The surface of Enterococcaceae ferredoxin covered by this antibody Fv combines a cysteine-bearing loop and the short helix after it, an acidic strand, and a second helix ending in a lysine and an arginine. These results come from structure prediction, and neither the structures nor the outcomes have been tested experimentally.

Target sequence: MKCEIIPDRCIACGLCQTIAPEIFDYTDDGLVLFVGEPEATHEFIPESQQDAVIQSAKRCPSHAILYQNS

Starting design: VH: EVQLVESGGALVQPGRSLRLSCAASGFTFSDYQMHWVRQAPGKGLEWVSGISMNGKAIGYADSVKGRFTISRDNAKNSLYLQVNSLRAEDTALYYCVKQSVIENDDGDIDLAFDYWGQGTLVTVSS VL: DIVMTQFPLSLPVTPGEPASISCRSSQSLLDIDGNSLLDWYLQKPGQSPQLLIYLASNRLSGVPDRFSGSGSGTDFTLKISRVEAEDVGVYYCMQNRGFATFGQGTRLEIK

Here is the predicted structure of the unmutated complex.
């Protein structure tokens, strides 16, 4: 699974970190980033985290989290 | 047992400031998004502000933007709301609220306000 | 903001009788999976609100089965099959599709 984030869409709701804390964090301005890779806009998701990323994408009110199944 | 205990509410004049606190126990505080919800006397519920697990994502209701500041100290298991430039319409009982992931039998999730404190009363009167 | 509208605002009931409370949102509360992001809370006299129903129709553990939620998208109903004295209080619907907003509340009273 490959995940894309679009930080400019993020409304700083906190939900994606709540659902997938090992994958998502926020900038100091509250915009979504990837844990450990704060400059990346795309990341491959380990199998153990794929369900959490799917739920984060579904619940994101501004559609700032996208994924492609492999 | 989840417990949320608010404090810091008082009777104050318009234009003054207060700091509201919420002491959390019975859960790993840093794992949960927290909120303030207020209720004016005899009125309904109004969401005020929310803050993410690590404090980096913050939202405010339009009625309080620029006047209120939410913060948290995860080492002290505490949530705060700094309420500045208080107005008569800010008179309310202020609740500390825990937001949790709740899952149904089909694996669908909701991010519900599952635990509420007793509230701390702010009264703004001349 | 998503506006939540409840009716009635006041609901006097006789013990043992059914009660029905309606909630309407100004926008669809559906997520991509077709779940409605609508919760119901009860605030008993002198108490803090407590969650009853999540995702429109799912009872929280420990909530009596006389409570049921239904509806989808914009129109929702909370039903109590037989009202008991302990059910007195104010019922709020809340949308969770965006930043939370609440209905005005429905006061359920024993007459």
């Amino acid at each position: 699974m490959k995940c894309e984030i679009i930080p400019d869409r993020c409304i700083a709701c906190g939900l994606c970190q709540t659902i997938a804390p090992e994958i998502f964090d926020y900038t100091d301005d509250g915009l979504v980033l990837f844990v450990g890779e704060p400059e990346a806009t795309h990341e491959f998701i380990p199998e153990s985290q794929q369900d959490a990323v799917i739920q984060s994408a579904k619940r994101c009110p501004s559609h700032a989290i996208l994924y492609q199944n492999s | 047992e989840v417990q949320l205990v608010e404090s810091g509410g008082a009777l104050v004049q318009p234009g003054r400031s207060l700091r509201l606190s919420c002491a959390a126990s019975g859960f790993t505080f840093s794992d949960y998004q927290m909120h303030w919800v207020r209720q004016a006397p005899g009125k309904g519920l109004e969401w005020v502000s929310g803050i993410s697990m690590n404090g980096k994502a913050i939202g405010y209701a339009d009625s309080v933007k620029g006047r209120f500041t939410i913060s948290r100290d995860n080492a002290k298991n505490s949530l705060y709301l700094q309420v500045n430039s208080l107005r008569a319409e800010d008179t309310a009982l202020y609740y500390c609220v825990k937001q949790s992931v709740i899952e149904n039998d089909d694996g669908d999730i909701d991010l519900a306000f599952d635990y509420w404190g007793q509230g701390t009363l702010v009264t703004v009167s001349s | 903001d998503i506006v939540m509208t409840q009716f009635p605002l006041s609901l006097p009931v006789t013990p043992g009788e059914p009660a029905s409370i309606s909630c309407r949102s100004s926008q669809s509360l559906l997520d991509i999976d077709g779940n409605s992001l609508l919760d119901w809370y009860l605030q008993k006299p002198g108490q803090s609100p407590q969650l009853l129903i999540y995702l429109a129709s799912n009872r929280l553990s420990g909530v009596p089965d006389r409570f049921s939620g239904s509806g989808s998208g914009t129109d929702f109903t909370l039903k109590i099959s037989r009202v008991e004295a302990e059910d007195v209080g104010v019922y709020y619907c809340m949308q969770n599709r965006g930043f939370a907003t609440f209905g005005q509340g429905t006061r359920l009273e024993i007459k």

Numbering is sequential along each chain, not by an antibody scheme. Initially, the heavy chain covers target A12 to I19 and the strand residues D25 and Y26, and its third loop reaches Q55 and R59. The light chain lies against target K58 and R59, with light F99 resting on I11 and C13. Each mutant is compared with the working design, the best so far.

## Light I32W

Light I32W is predicted to be affinity-neutral, and the working design stays. In the first light loop, isoleucine packs against target K58, while tryptophan also reaches A57 and Y67. The larger ring covers more surface without a clear benefit.

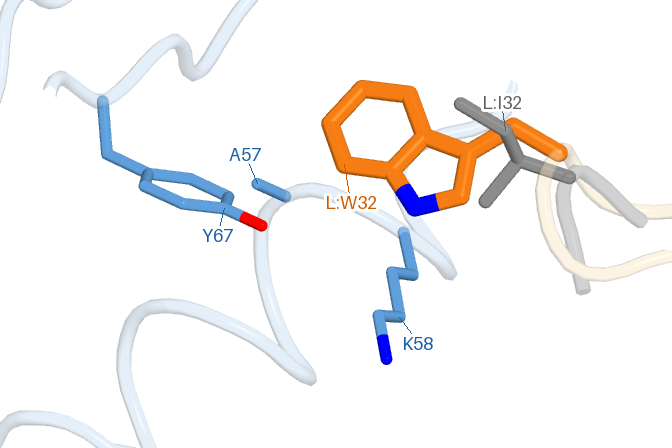
Light I32W beside target A57, K58 and Y67, with the old side chain gray, the new one orange and target residues blue. Dashes in these pictures mark polar contacts in a single prediction; the text counts only contacts that most of the models share.

## Heavy Q33M

With heavy Q33M, binding is expected to decrease sharply. The glutamine, in the first heavy loop, hydrogen-bonds to target T18 and the backbone of C13, and packs against G14. The mutant has no reliable pose. Methionine is similar in length but lacks the amide, which suggests that this site needs hydrogen bonds as well as filling.

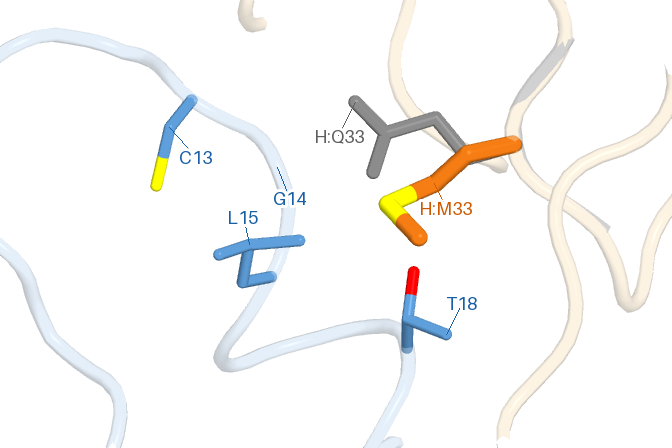
Heavy Q33M laid onto the earlier design's pose, with target C13, G14, L15 and T18.

## Light L37I

For light L37I, predicted binding strength shrinks greatly. Leucine, in the first light loop, packs against target R59, whereas the isoleucine mutant cannot be placed confidently. The change only moves a branch closer to the backbone, and the contacts do not explain so large an effect.

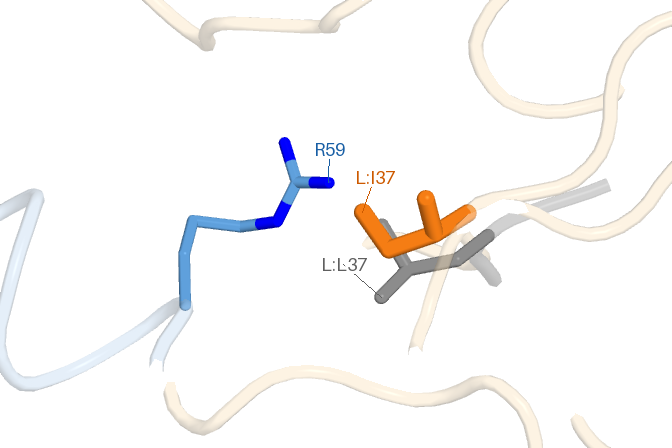
Light L37I beside target R59.

## Heavy M53V/I58N with light L37Q

The computed verdict on heavy M53V/I58N with light L37Q is much worsened binding. Beforehand, heavy M53 packs on target Q17 and T18, heavy I58 grazes A12, and light L37 lies against R59. No dependable pose remains. One hydrophobic side chain shortens and two become polar, but their effects cannot be separated.

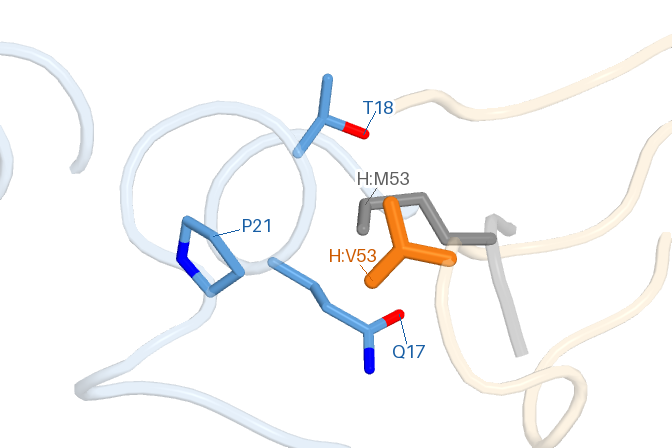
Heavy M53V with target Q17, T18 and P21.

## Light D33G

If light D33G were made, binding would probably be compromised. The aspartate, in the first light loop, packs against target K58 and forms a salt bridge with it. Glycine can do neither, and the mutant's pose is uncertain. The charge pair may help to hold this version of the loop in place.

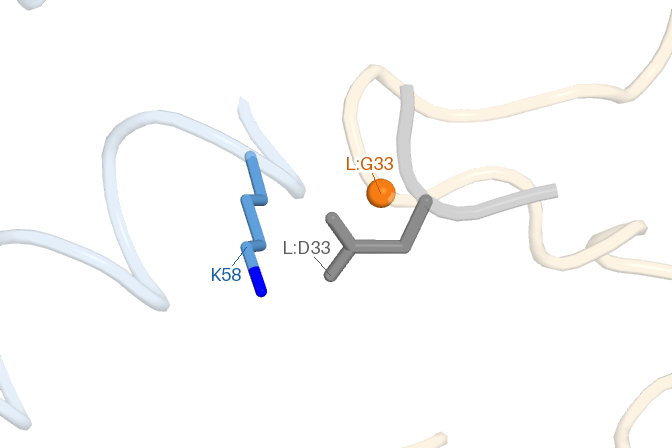
Light D33G beside target K58.

## Light D33E

Light D33E is modelled as affinity-reducing. Glutamate keeps the negative charge that pairs with target K58 but carries it one carbon farther out, and no trustworthy pose emerges. Charge alone therefore seems insufficient here, and reach may matter too.

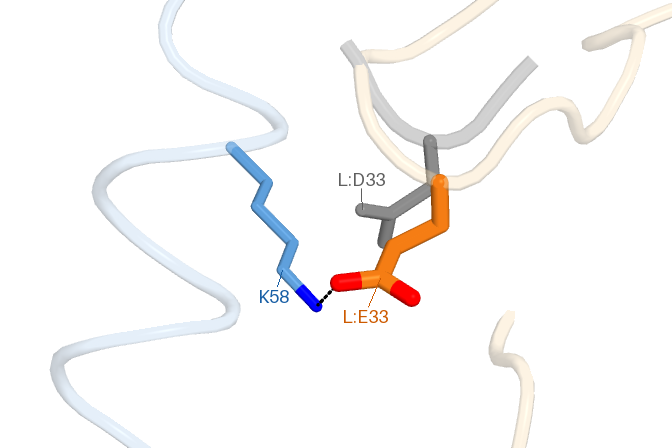
Light D33E beside target K58.

## Light N96K

Once light N96K is introduced, binding is expected to fall steeply. N96, in the third light loop, makes a backbone hydrogen bond to target R59. Lysine could in principle keep that bond, yet the mutant has no settled pose. Repulsion is a plausible cause, since the new positive charge joins light R97 near the target's arginine.

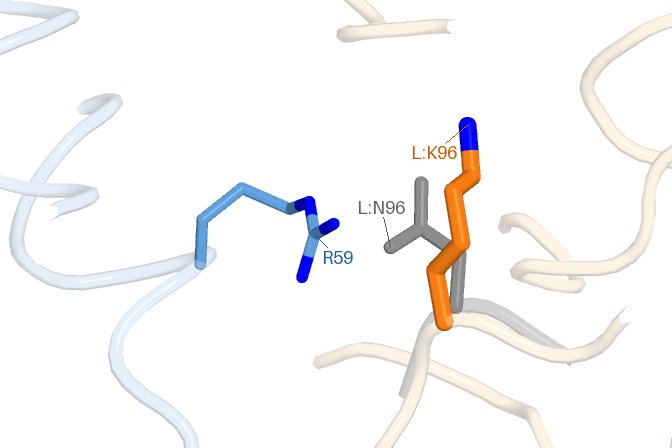
Light N96K laid onto the earlier design's pose, with target R59.

## Heavy D110Y with light I32P/L37I

For heavy D110Y with light I32P/L37I, predicted binding weakens greatly. Heavy D110 only brushes target R59, while light I32 and L37 pack on K58 and R59 respectively. The mutant cannot be positioned with confidence. It loses a negative charge near a basic patch and gains a backbone-restricting proline, but light L37I already fares as poorly alone, so neither can be singled out.

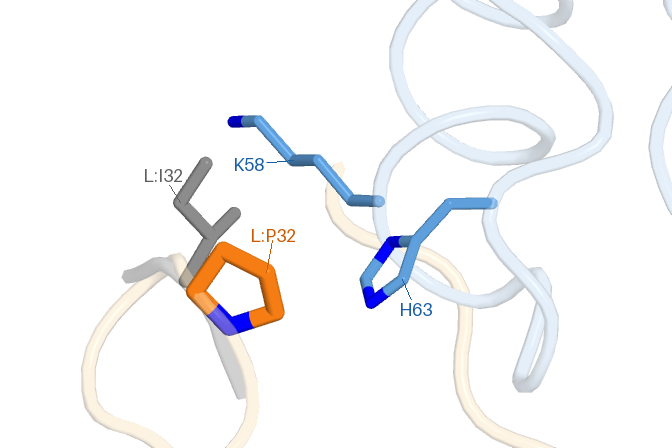
Light I32P laid onto the earlier design's pose, with target K58 and H63.

## Heavy V101L with light I32W/R97H

The computed verdict on heavy V101L with light I32W/R97H is improved binding, and this mutant becomes the working design. In the third heavy loop, V101 hardly reaches target T18, whereas the longer leucine packs on I19. Light W32 again adds A57 and Y67 to its K58 contact. Light R97 sits close to the like-charged target R59, and the mostly neutral histidine just skims R59 and P61. Elsewhere, heavy Q33 gains a hydrogen bond to the target L15 backbone, and heavy L111 loses its packing on T18.

Better hydrophobic contact and less repulsion are both plausible contributions. The tryptophan alone is neutral, so the gain appears to need at least one of the other changes.

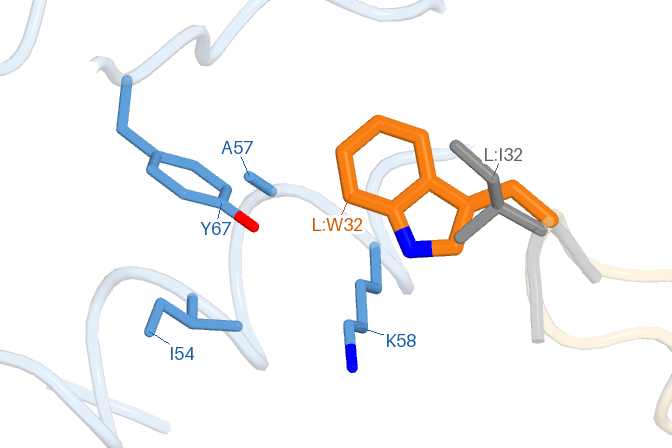
Light I32W with target I54, A57, K58 and Y67.

## Heavy Q33M in the new background

If heavy Q33M were made in this working design, binding would probably be severely compromised. The glutamine now hydrogen-bonds to target T18 and the backbones of C13 and L15, besides packing on G14. Methionine again yields no reliable pose, strengthening the inference that the amide anchors the heavy chain.

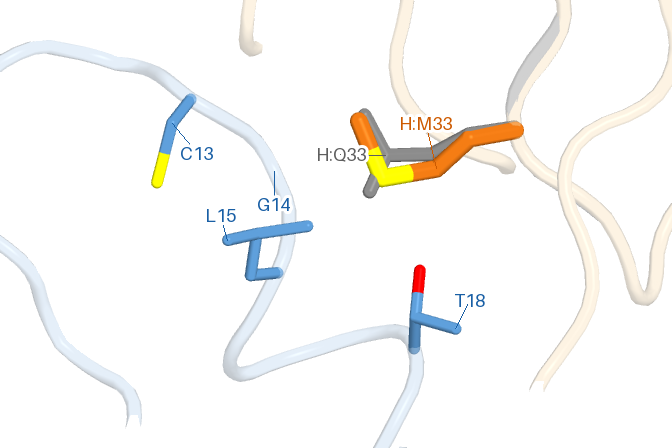
Heavy Q33M laid onto the earlier design's pose, with target C13, G14, L15 and T18.

## Light D33G in the new background

Light D33G is now predicted to be affinity-enhancing, and it is carried forward. The salt bridge and packing with target K58 disappear, leaving only a marginal contact. However, neighbouring light W32 gives up its packing on A57 and gains a backbone-to-backbone hydrogen bond with K58 and a hydrogen bond to the C60 backbone. Glycine's flexibility may let the tryptophan settle into this arrangement. That would explain why the same change is unfavourable in the starting design, where isoleucine occupies position 32.

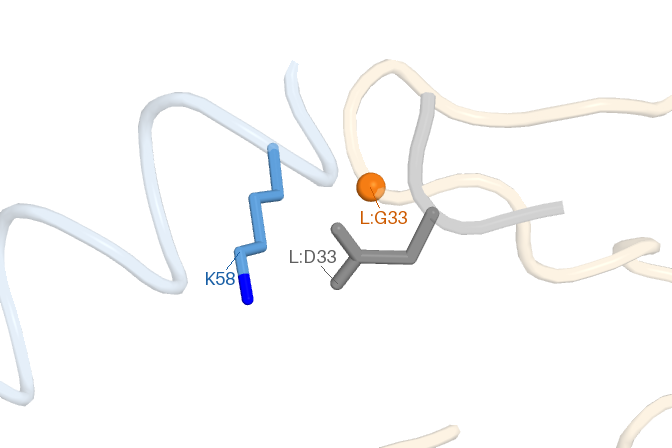
Light D33G beside target K58.

## Light L37I in the new background

With light L37I added, binding is expected to increase, and the change joins the working design. Both leucine and isoleucine pack against target R59, so the contacts do not account for the gain. Given the large predicted loss in the starting design, the preferred shape probably depends on the surroundings, perhaps the altered positions 32 and 33 of the same loop.

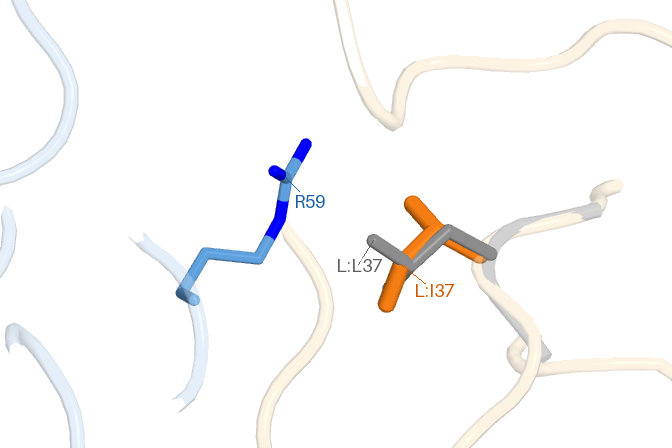
Light L37I beside target R59.

## Heavy M53I/S100T

For heavy M53I/S100T, predicted binding strength grows, and both changes are kept. In the second heavy loop, methionine packs on target Q17 and T18, while isoleucine retains only Q17. Neither serine nor threonine at position 100 makes a steady target contact. The branched side chains might stiffen their loops, but the contacts offer no explanation and neither change is tested alone.

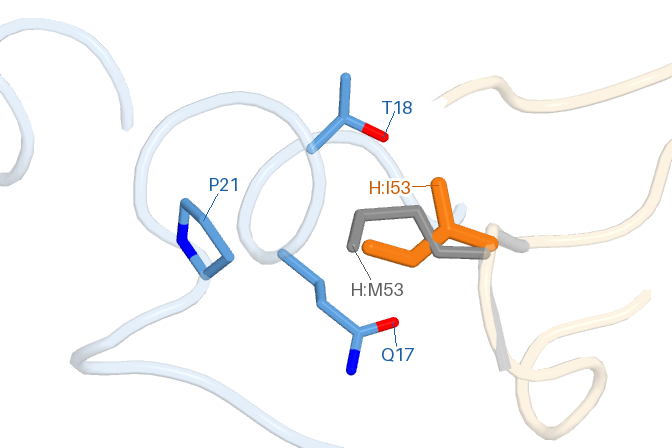
Heavy M53I with target Q17, T18 and P21.

## Heavy L111T

The computed verdict on heavy L111T is worsened binding, so leucine stays. From the third heavy loop it packs on target L15 and I19, whereas threonine makes only glancing contact with L15 and R59. Heavy I109 also loses its packing on I19. Heavy Q33 and L101 gain packing on T18, and heavy D108 forms a salt bridge with K58, but these evidently do not compensate. A small polar side chain seems poorly suited to this hydrophobic patch.

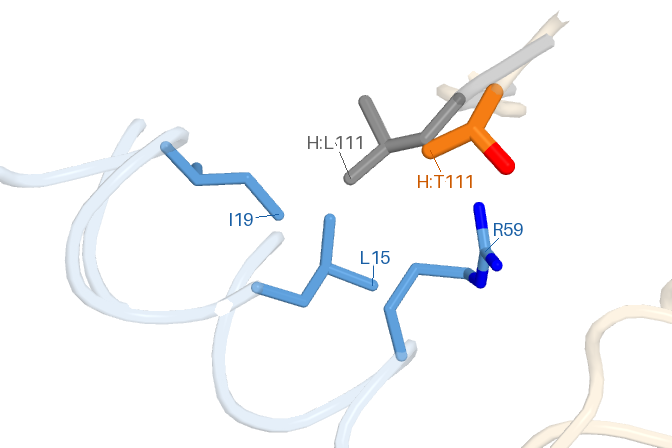
Heavy L111T with target L15, I19 and R59.

## Heavy I102L

If heavy I102L were made, binding would probably be essentially untouched, and the working design stands. Neither isomer contacts the target steadily from this position in the third heavy loop, which is consistent with the indifference to branching.

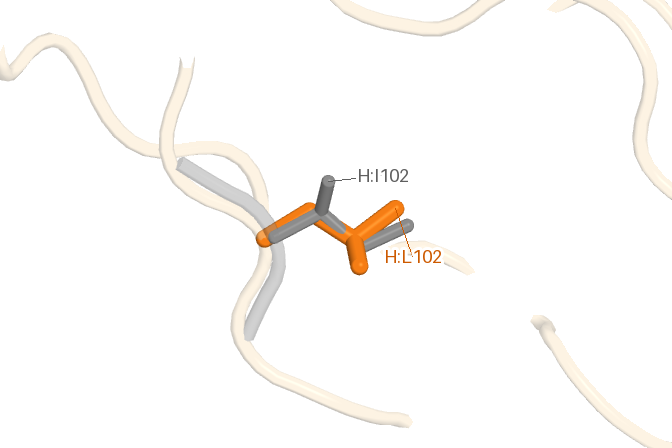
Heavy I102L, with no target residue close enough to be drawn.

## Heavy N104D

Heavy N104D is predicted to be affinity-neutral and is not adopted. It adds a negative charge to the third heavy loop, but neither asparagine nor aspartate has a lasting target contact, so the charge appears to find no partner on the ferredoxin.

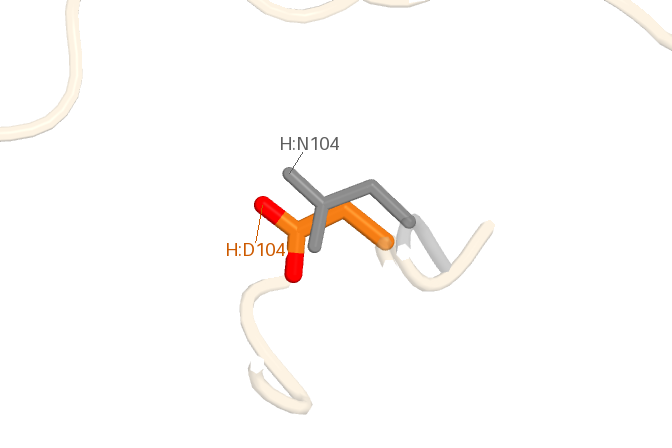
Heavy N104D, with no target residue close enough to be drawn.

## The best design and the target's preferences

The best design carries heavy M53I/S100T/V101L and light I32W/D33G/L37I/R97H. It is predicted to bind far better than the starting design, with a confidently modelled interface.

Final design: VH: EVQLVESGGALVQPGRSLRLSCAASGFTFSDYQMHWVRQAPGKGLEWVSGISINGKAIGYADSVKGRFTISRDNAKNSLYLQVNSLRAEDTALYYCVKQTLIENDDGDIDLAFDYWGQGTLVTVSS VL: DIVMTQFPLSLPVTPGEPASISCRSSQSLLDWGGNSILDWYLQKPGQSPQLLIYLASNRLSGVPDRFSGSGSGTDFTLKISRVEAEDVGVYYCMQNHGFATFGQGTRLEIK

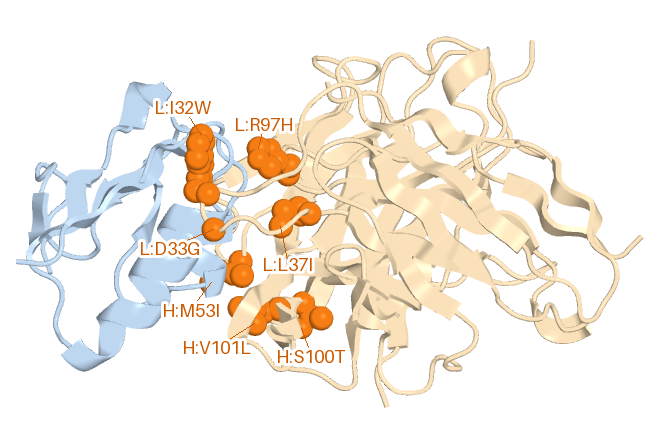
The whole final complex, with the target pale blue, the binder pale orange and side chains that differ from the start as orange spheres.

On the heavy chain, the predictions favour glutamine at position 33, hydrogen-bonding to target T18 and the C13 and L15 backbones. They also favour a sizeable hydrophobic side chain at 111 against L15 and I19, alongside I109 on I19 and Q55. Heavy I53 packs on Q17, while N54 and K56 pair with D25 and A57 rests on A12 and Y26, although these last three binder positions are never varied.

On the light chain, the predictions favour tryptophan at 32 with glycine at 33. In the final model the tryptophan packs on target K58 and H63 and hydrogen-bonds to H63 and the K58 and C60 backbones. Light D31 packs on K58, I37 on R59, H97 on P61, and F99 on I11 to C13.

The predictions argue against losing the amide at heavy 33, placing a small polar residue at heavy 111, or adding positive charge near target R59. Light G33 and I37 are favoured only after other changes, and neither should be transferred alone to the starting design.